User: One phenylalanine on the target, a Clp R domain-containing protein from Actinoplanes, nestles between two helices of this minibinder. What surrounds it?

Target: MAVAAPEITELLGVFDITPAVLRAVLRERVIGDGPAPPVAAVIRGHESLALTAGLRAALVRCAAYHSGKRTSQQLLATILDDPGTGAVTLLRFCGADVEAVRRALRTGQLPGRTERLPEALGAVRDRLIGRQQYRGRGPRDFLISLFTRANVNYAADPVLWASLEADDVAKRHGRVTRTDDVLLAMVTTFEVAEAYPHLTGGAAELYDGIRRLLAGVDRDELVAAAATEPGDDEVPLRSLLRHGPGRPHDTAALLEALTAHPGTRAARVLRAVGGYPLLTARTPVPVGSGA

Starting binder: MTIKEKKKILKKLRKNKELDLEDIEDGLDKLKGLAKANGDKELYEIYKILRDSVKDYKAPIDNFFDIAERILDLQEKQE

Here is the predicted structure of the unmutated complex.
């Protein structure tokens, strides 16, 4: 008697390989005009590209035909038995344990899940990989959702991703978004991006600003400083992050924009945790004053 | 959600007199930028046209809704 295998979507989901993740990885590889990433270059060969399309089609067929569940699982098992296929390379690139996948297809038992992130970052991850949406707090998000065919890869633009996460946090607390909301959102989105490097791809350099900050500053101290910081932004966030060509391109430019005025909450939070030169441009306390 | 269902929802939103157009413009601009970062030209053009129709609020909001319905019509033809 044949052992029932798990659904393919559920199996790949153990490794956070959702349809959104697959679309993001395959879109960058197929659409890009520049040099392909090393994994995409390996797959870019004529046979590898055909197998990549075949994997996508097979996964779609598995999801579409419940009566064909066994046949689709057998097709995937056959593709994965060939170690030279682009499918094996793609799944490994996305962080799957391919041997665990093969074992699950034979035995019908899902592999154990190894969580990559602290529990507090799970919601940010779930929005990135398409398990959650930025929920409609009003007409904006709802109108936008009417035209989206699939989730975009937020990790491709850390500045806009941090803005979306900051807005979500602020609106859950019933307030306007503040500069420290964006600062803390840069931290959480960076930490999620580090756990899913296949989604940052060609955007990895855009994270250099926040990466450098967190090399010198403890993230828990930033969170604590923001929680105890009195007072509002002296300059509203909207005036700092205007629409159009003057918008910060990367996290370094975003950090500079949030902290250039010493009266922003972000500037005060950064000052509280470690004396950055830009943060001391405002009138400092006297040297050696102590309390 | 079907295109017909999306059109019904769009008609309901068109009657909403409390729409925050600045918030809508902000969201469209962010998602337009993300579509560009993803290389998704079709989605980029959709968000760009919709964002431009509310930018600076110089045109009647009816233009925004007319454009949105036309985009849904085009998507329906592709299905």
């Amino acid at each position: 008697m044949a052992v029932a295998a798990p659904e393919i979507t559920e199996l790949l989901g153990v490794f956070d390989i959702t349809p959104a993740v697959l679309r993001a990885v395959l879109r960058e590889r197929v659409i890009g005009d520049g040099p392909a990433p090393p994994v995409a270059a390996v797959i870019r060969g004529h046979e590898s590209l055909a197998l990549t399309a075949g994997l996508r089609a097979a996964l779609v067929r598995c999801a579409a035909y419940h009566s064909g569940k066994r046949t689709s699982q057998q097709l995937l098992a056959t593709i994965l038995d060939d170690p030279g296929t682009g499918a094996v390379t793609l799944l490994r690139f996305c962080g799957a344990d391919v041997e665990a996948v093969r074992r699950a297809l034979r035995t019908g038992q899902l592999p154990g899940r190894t969580e990559r992130l602290p529990e507090a970052l799970g919601a940010v991850r779930d929005r990135l990989i398409g398990r959650q949406q930025y929920r409609g707090r009003g007409p904006r998000d709802f109108l936008i959702s009417l035209f989206t065919r699939a989730n975009v890869n937020y990790a491709a633009d850390p500045v806009l991703w941090a803005s979306l996460e900051a807005d979500d946090v602020a609106k859950r607390h019933g307030r306007v978004t503040r500069t420290d909301d964006v600062l803390l959102a840069m931290v959480t989105t960076f930490e999620v991006a580090e756990a899913y490097p296949h989604l940052t791809g060609g955007a990895a350099e855009l994270y250099d600003g926040i990466r450098r900050l967190l090399a010198g500053v403890d993230r828990d101290e930033l969170v604590a400083a923001a929680a105890t910081e009195p007072g509002d932004d002296e300059v509203p966030l909207r005036s700092l992050l205007r629409h159009g060509p003057g918008r910060p391109h990367d996290t370094a430019a975003l950090l500079e924009a949030l902290t250039a005025h010493p009266g922003t909450r972000a500037a005060r939070v950064l000052r509280a945790v470690g004396g950055y030169p830009l943060l001391t441009a405002r009138t400092p306390v006297p040297v050696g004053s102590g309390a | 959600m079907t295109i017909k269902e999306k059109k019904k929802i769009l008609k309901k939103l068109r009657k909403n007199k409390e729409l925050d157009l600045e918030d809508i413009e902000d969201g469209l601009d962010k998602l337009k930028g993300l579509a560009k970062a993803n290389g998704d030209k079709e989605l980029y053009e959709i968000y760009k046209i919709l964002r431009d129709s509310v930018k600076d609020y110089k045109a009647p909001i009816d233009n925004f809704f007319d454009i949105a319905e036309r985009i849904l019509d085009l998507q329906e033809k592709q299905e």

Advisor: That is the target's Phe147, part of a greasy patch with Phe142, Leu143, Ile144 and Leu146, flanked by arginines. All structures and binding effects here come from a computer model, not from measurement. Each mutant is compared with the parent, the best binder so far.

User: Identify the impact of Lys6→His, Ile9→Glu, Asp26→Ala and Ala35→Glu on binding.

Advisor: Predicted binding strength drops sharply, and the model cannot place the mutant reliably. In the parent, Lys6 hydrogen-bonds to the backbone of target Leu146, Ile9 rests on target Phe142 and Leu146, and Asp26 pairs with target Arg140. A charge against that greasy patch may be costly, but the mutations cannot be separated.

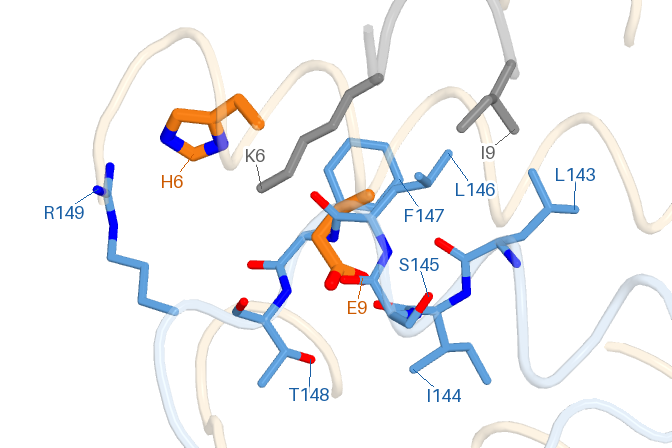
Lys6→His and Ile9→Glu overlaid on the parent's pose near target Leu146 and Phe147, with old side chains gray, new ones orange and target residues blue. Dashes in these pictures mark polar contacts in a single prediction; the description keeps to bonds found in a majority of the models.

User: Is Leu13→Phe with Glu25→Lys, Leu28→Ile and Tyr47→Lys an upgrade?

Advisor: No, a large predicted downgrade, with no dependable pose. The parent's Leu13 covers target Phe142 and Leu143, while Leu28 and Tyr47 meet target Ile144. Tyr47 also hydrogen-bonds to target Thr148. Reshaping so much packing at once may be too disruptive.

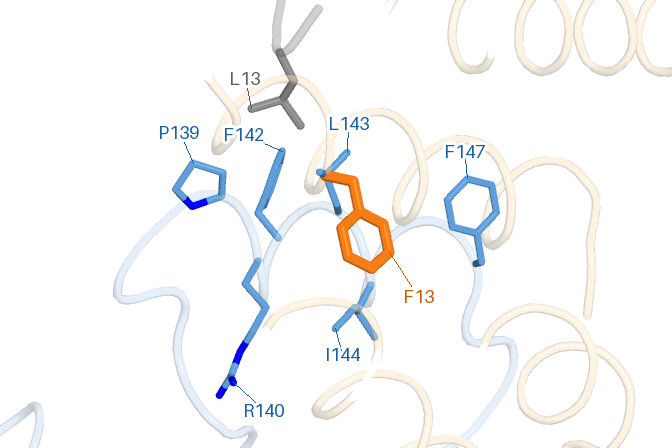
Leu13→Phe overlaid on the parent's pose beside target Phe142 and Leu143.

User: What does Asn38→Leu do to the strength of the complex?

Advisor: It weakens it greatly in the prediction, leaving the binding mode uncertain. Binder Asn38 lies against target Val152 and hydrogen-bonds to the backbone of target Asn153. Leucine is similar in size but lacks the amide, which suggests that this bond matters.

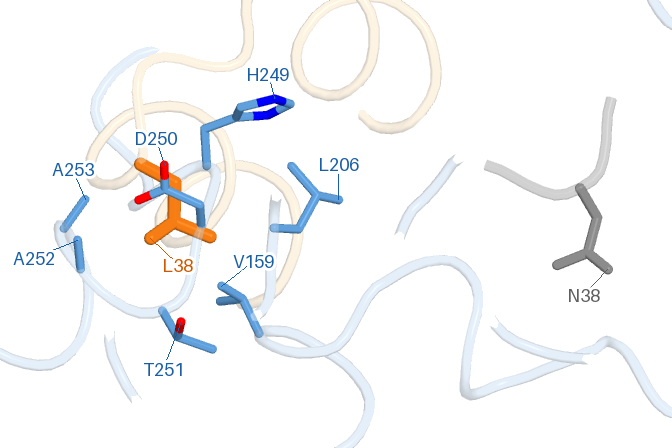
Asn38→Leu overlaid on the parent's pose, with target Val159, Leu206 and His249.

User: How would binding shift with Asp26→Leu, Asp29→Ser, Leu50→Met and Ala68→Trp?

Advisor: It would likely weaken greatly, and no convincing complex emerges. The lost aspartates form salt bridges with target Arg140 and Arg247 in the parent, while binder Leu50 and Ala68 flank target Phe147. Lost charge pairing or crowding by tryptophan could each contribute.

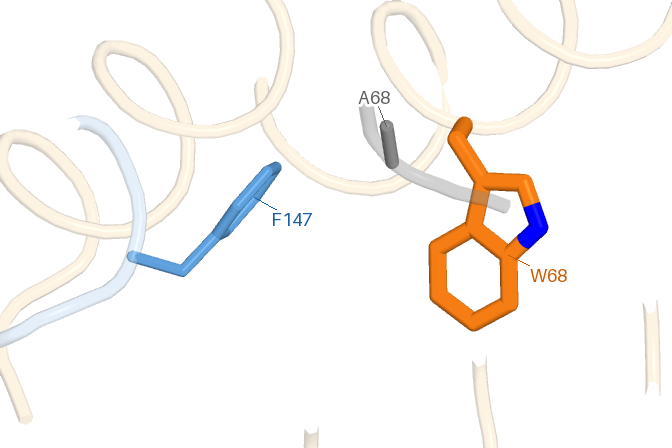
Ala68→Trp overlaid on the parent's pose beside target Phe147.

User: Identify the impact of Asp26→Thr and Phe64→Trp.

Advisor: Computed binding strength falls steeply, without a trustworthy pose. Threonine cannot keep the salt bridge to target Arg140, and tryptophan may not fit where binder Phe64 meets target Leu143. Every Asp26 replacement so far has fared badly, though always alongside other mutations.

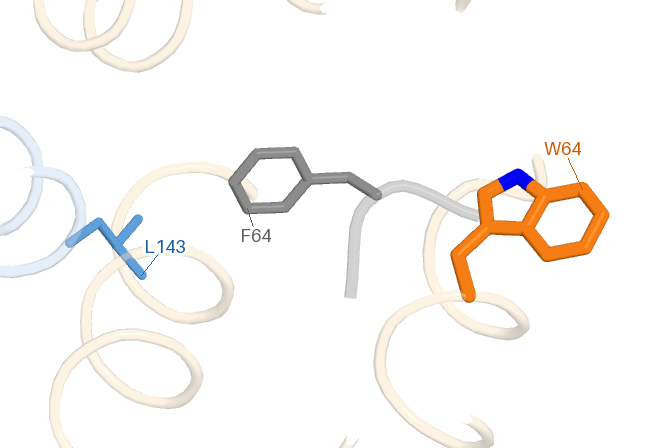
Phe64→Trp overlaid on the parent's pose next to target Leu143.

User: Are Leu31→Arg, Ala35→Ser, Ala37→Val and Leu43→Ala an upgrade?

Advisor: No, a severe downgrade in the model, which finds no settled placement. The parent's Leu31 leans on target Ile144, Ala37 meets target Ala156, and Leu43 grazes target Phe147. Arginine in a hydrophobic contact is a plausible culprit, though it is not tested alone.

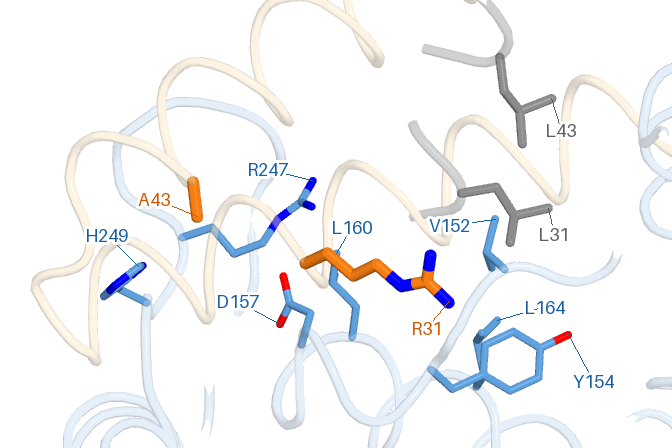
Leu31→Arg and Leu43→Ala overlaid on the parent's pose, with target Val152, Tyr154 and Leu160.

User: What does Leu28→Gln do to the complex?

Advisor: It is predicted to weaken it greatly, and the pose becomes unreliable. Binder Leu28 sits against target Ile144, which offers glutamine's amide no polar partner. The position probably needs hydrophobic bulk, and perhaps leucine's shape, since isoleucine also appears in a poor mutant.

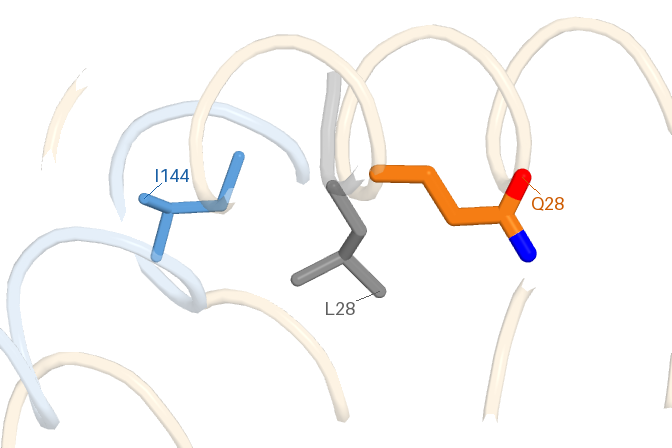
Leu28→Gln overlaid on the parent's pose beside target Ile144.

User: How would binding shift with Leu34→His, Ala37→Trp, Asn38→Thr and Leu72→Phe?

Advisor: It would likely be much weaker, with no well-defined complex. The parent's Leu34 nestles among target Val152, Tyr154, Asp157 and Leu160, where histidine may be too polar. Bulkier residues at binder positions 37 and 72 could crowd target Ala156 and Phe147, and threonine may not reach the target backbone as Asn38 does.

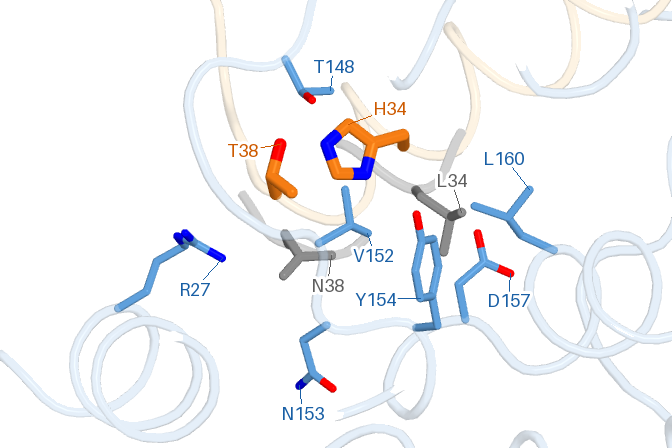
Leu34→His and Asn38→Thr near target Val152, Asn153, Tyr154 and Leu160.

User: Identify the impact of Leu13→Met, Lys30→Met, Tyr57→Asn and Gln75→Met.

Advisor: Predicted binding strength increases, and this mutant becomes the parent. Binder Lys30 has a salt bridge to target Asp167 but sits near the like charge of target Arg140. Met30 gives up both and lies against target Arg140, Ile144, Leu160, Leu164 and His243, a setting that seems to suit a neutral chain.

Binder Met13 contacts target Pro139 and Phe142, Met75 leaves target Arg149 to brush Phe147, and position 57 makes no lasting contact. No single mutation can claim the gain.

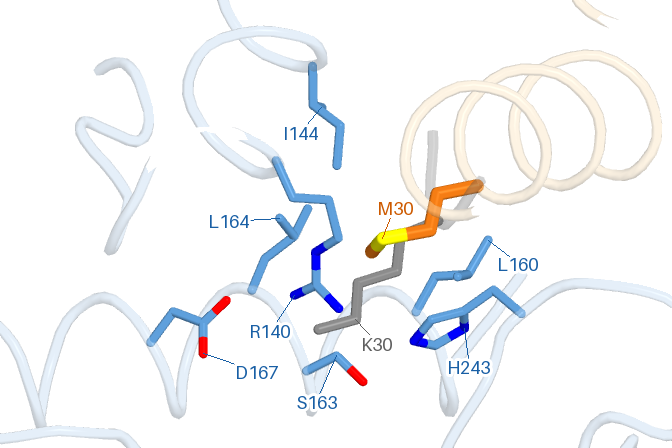
Lys30→Met among target Arg140, Ile144, Leu160, Leu164 and Asp167.

User: Is Leu19→Asn with Asp23→Asn an upgrade?

Advisor: No, a major predicted downgrade, with the docking left in doubt. In the current parent, Leu19 rests on target Pro139 and Asp23 pairs with target Arg238. Asparagine offers neither the greasy surface nor the negative charge, and either loss could matter.

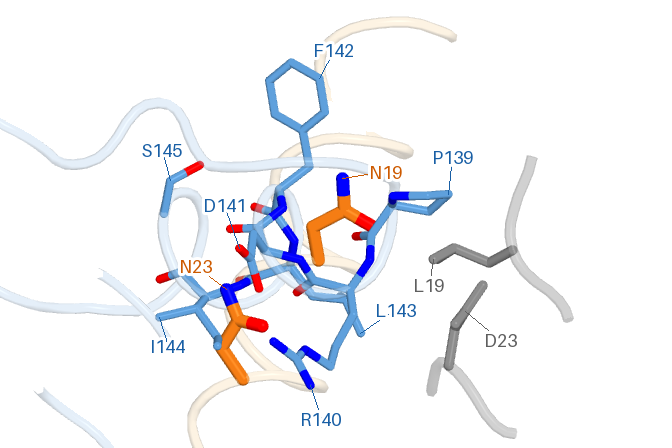
Leu19→Asn and Asp23→Asn overlaid on the parent's pose near target Pro139, Arg140 and Phe142.

User: What does Gln78→Arg do to the complex?

Advisor: It strengthens it in the model, so Arg78 is carried forward. Binder Gln78 hydrogen-bonds to target Arg149, whereas arginine only skims it, which does not explain the gain. The benefit may be indirect, since binder Leu10, Leu50 and Ile71 now close in on target Phe147.

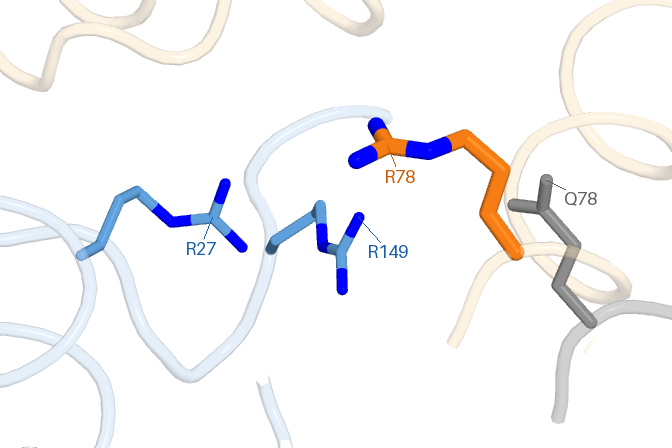
Gln78→Arg with target Arg27 and Arg149.

User: How would binding shift with Met1→Leu and Leu10→Ile?

Advisor: It would likely weaken. Binder Leu10 reaches both target Leu146 and Phe147, while Ile10 keeps only Leu146, perhaps because it branches nearer the backbone. Binder position 1 is marginal either way. The pose also moves and binder Asp20 loses a salt bridge to target Arg238, so the cause is uncertain.

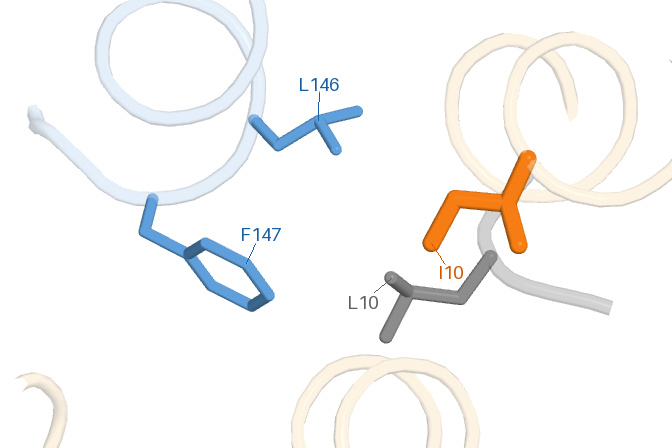
Leu10→Ile beside target Leu146 and Phe147.

User: Identify the impact of Ala68→Tyr.

Advisor: Modelled binding strength decreases drastically, and no credible pose remains. Binder Ala68 only grazes target Phe147, but that need not mean there is room to spare. Together with the earlier tryptophan mutant, this suggests that a large ring obstructs the space Phe147 occupies.

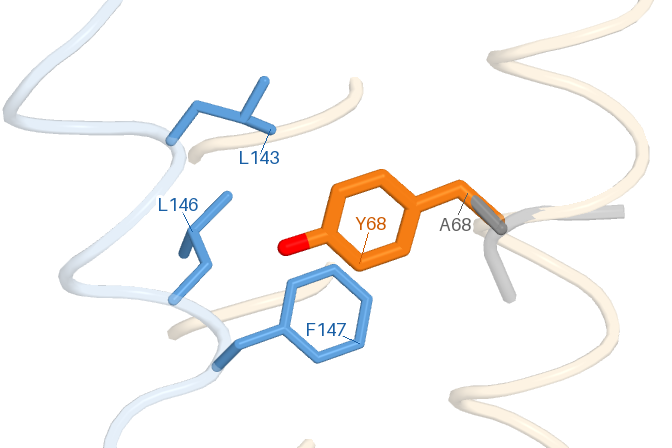
Ala68→Tyr near target Leu143, Leu146 and Phe147.

User: Are Gly33→Ser and Ile61→Asp an upgrade?

Advisor: Yes, a predicted upgrade, and both enter the parent. Binder Gly33 hardly reaches target Asp157, whereas serine's hydroxyl hydrogen-bonds to both Asp157 and Arg247 on the target. Binder position 61 has no steady contact before or after. The pose also shifts, bringing binder Met1 to target Gln133 and Arg135, and Ile9 to target Arg137. Serine is the more visible explanation, but it is not tested alone.

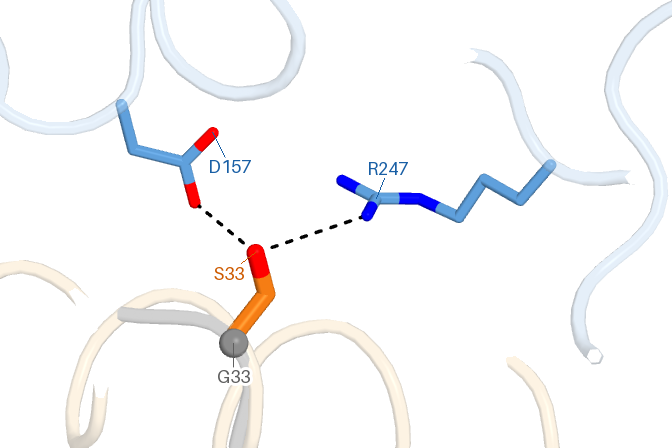
Gly33→Ser with target Asp157 and Arg247.

User: What does Met1→Gln do to the complex?

Advisor: Nothing notable in the prediction, so the parent stays. Binder Met1 lies on target Arg135 and hydrogen-bonds through its backbone to target Gln133. Glutamine only brushes that loop, so these terminal contacts appear dispensable.

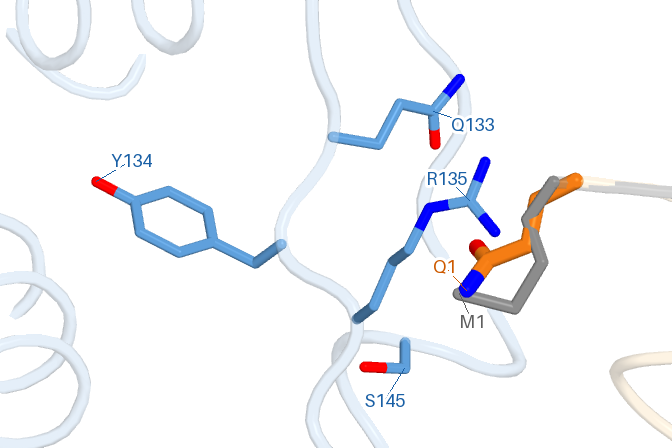
Met1→Gln near target Gln133, Tyr134, Arg135 and Ser145.

User: How would binding shift with Met30→Ile and Leu43→Ile?

Advisor: It would likely weaken greatly. Binder Ile30 keeps methionine's contacts with target Ile144 and Leu160 and adds Arg140, while binder position 43 slips from target Phe147 to Thr148. Binder Met1 and Ile9 also lose their hold on the target's nearby loop. Isoleucine may fit these helical sites poorly, but the contacts do not fully explain so large a drop.

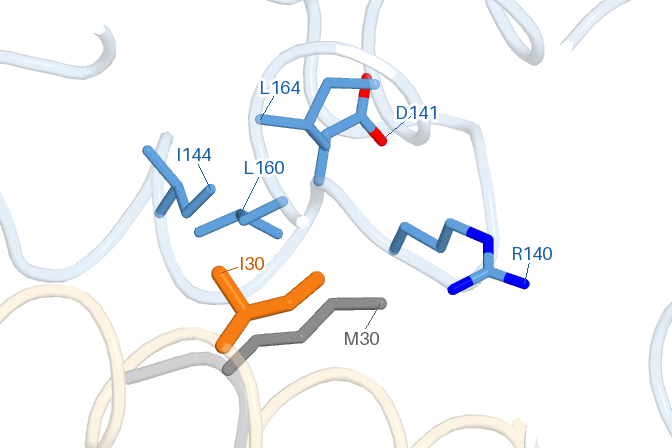
Met30→Ile near target Arg140, Ile144 and Leu160.

User: Identify the impact of Lys6→Ala, Asp23→Phe, Leu43→Ala and Tyr44→Val.

Advisor: Predicted binding strength falls a long way. Binder Ala6 still touches target Leu146 but loses the hydrogen bond to its backbone. Binder Phe23 stays on target Pro139 but cannot pair with Arg238, and Ala43 no longer reaches target Phe147. Binder position 44 stays out of contact. The losses may add up.

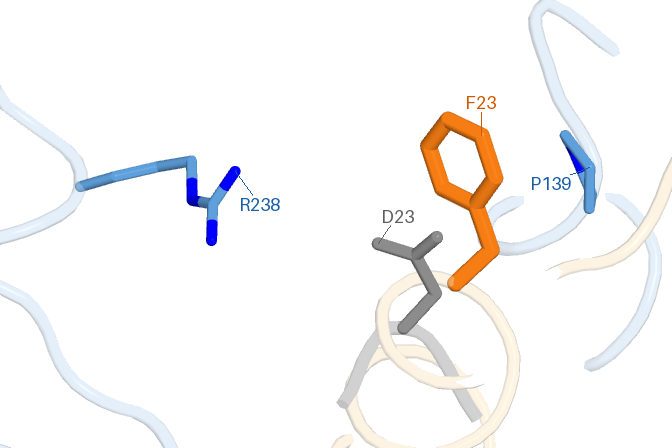
Asp23→Phe beside target Pro139 and Arg238.

User: Which design comes out best overall?

Advisor: The one carrying Leu13→Met, Lys30→Met, Gly33→Ser, Tyr57→Asn, Ile61→Asp, Gln75→Met and Gln78→Arg. It is predicted to bind far better than the starting design, with a confidently modelled interface.

Final binder: MTIKEKKKILKKMRKNKELDLEDIEDGLDMLKSLAKANGDKELYEIYKILRDSVKDNKAPDDNFFDIAERILDLMEKRE

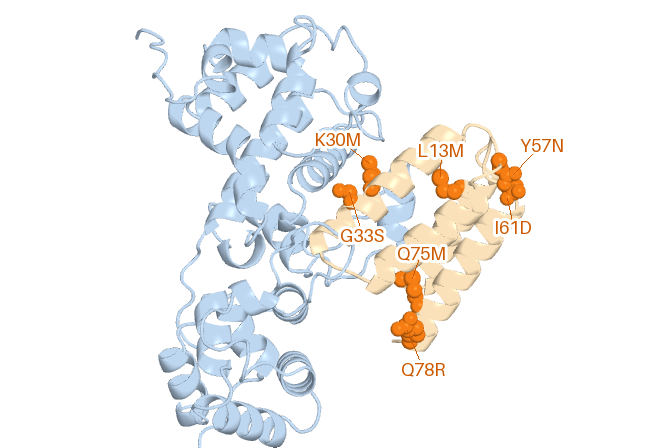
The whole final complex, with the target pale blue, the binder pale orange and side chains that differ from the start as orange spheres.

User: What does this target want from a binder?

Advisor: The predictions favor an aliphatic cradle for target Phe147, built from binder Leu31, Leu43, Ile46, Leu50, Ile71, Leu72 and Met75, with position 68 kept small. Binder Ile9, Leu10, Met13, Leu19, Ile24 and Leu28 cover the rest of the greasy patch, while Met30 and Leu34 meet target Leu160.

Around that core, they favor polar side chains with specific partners. Binder Lys6 and Asn38 bond to the target backbone, Ser33 bridges target Asp157 and Arg247, and binder Asp23 and Asp26 pair with target Arg238. Arginine is preferred to glutamine at binder position 78, for unclear reasons.

The clearest things to avoid, each predicted from a single mutation, are glutamine at binder position 28, leucine at 38 and tyrosine at 68. Combined mutations also argue, less firmly, against charges in the greasy patch, removal of those aspartates, and isoleucine at binder positions 10, 30 and 43.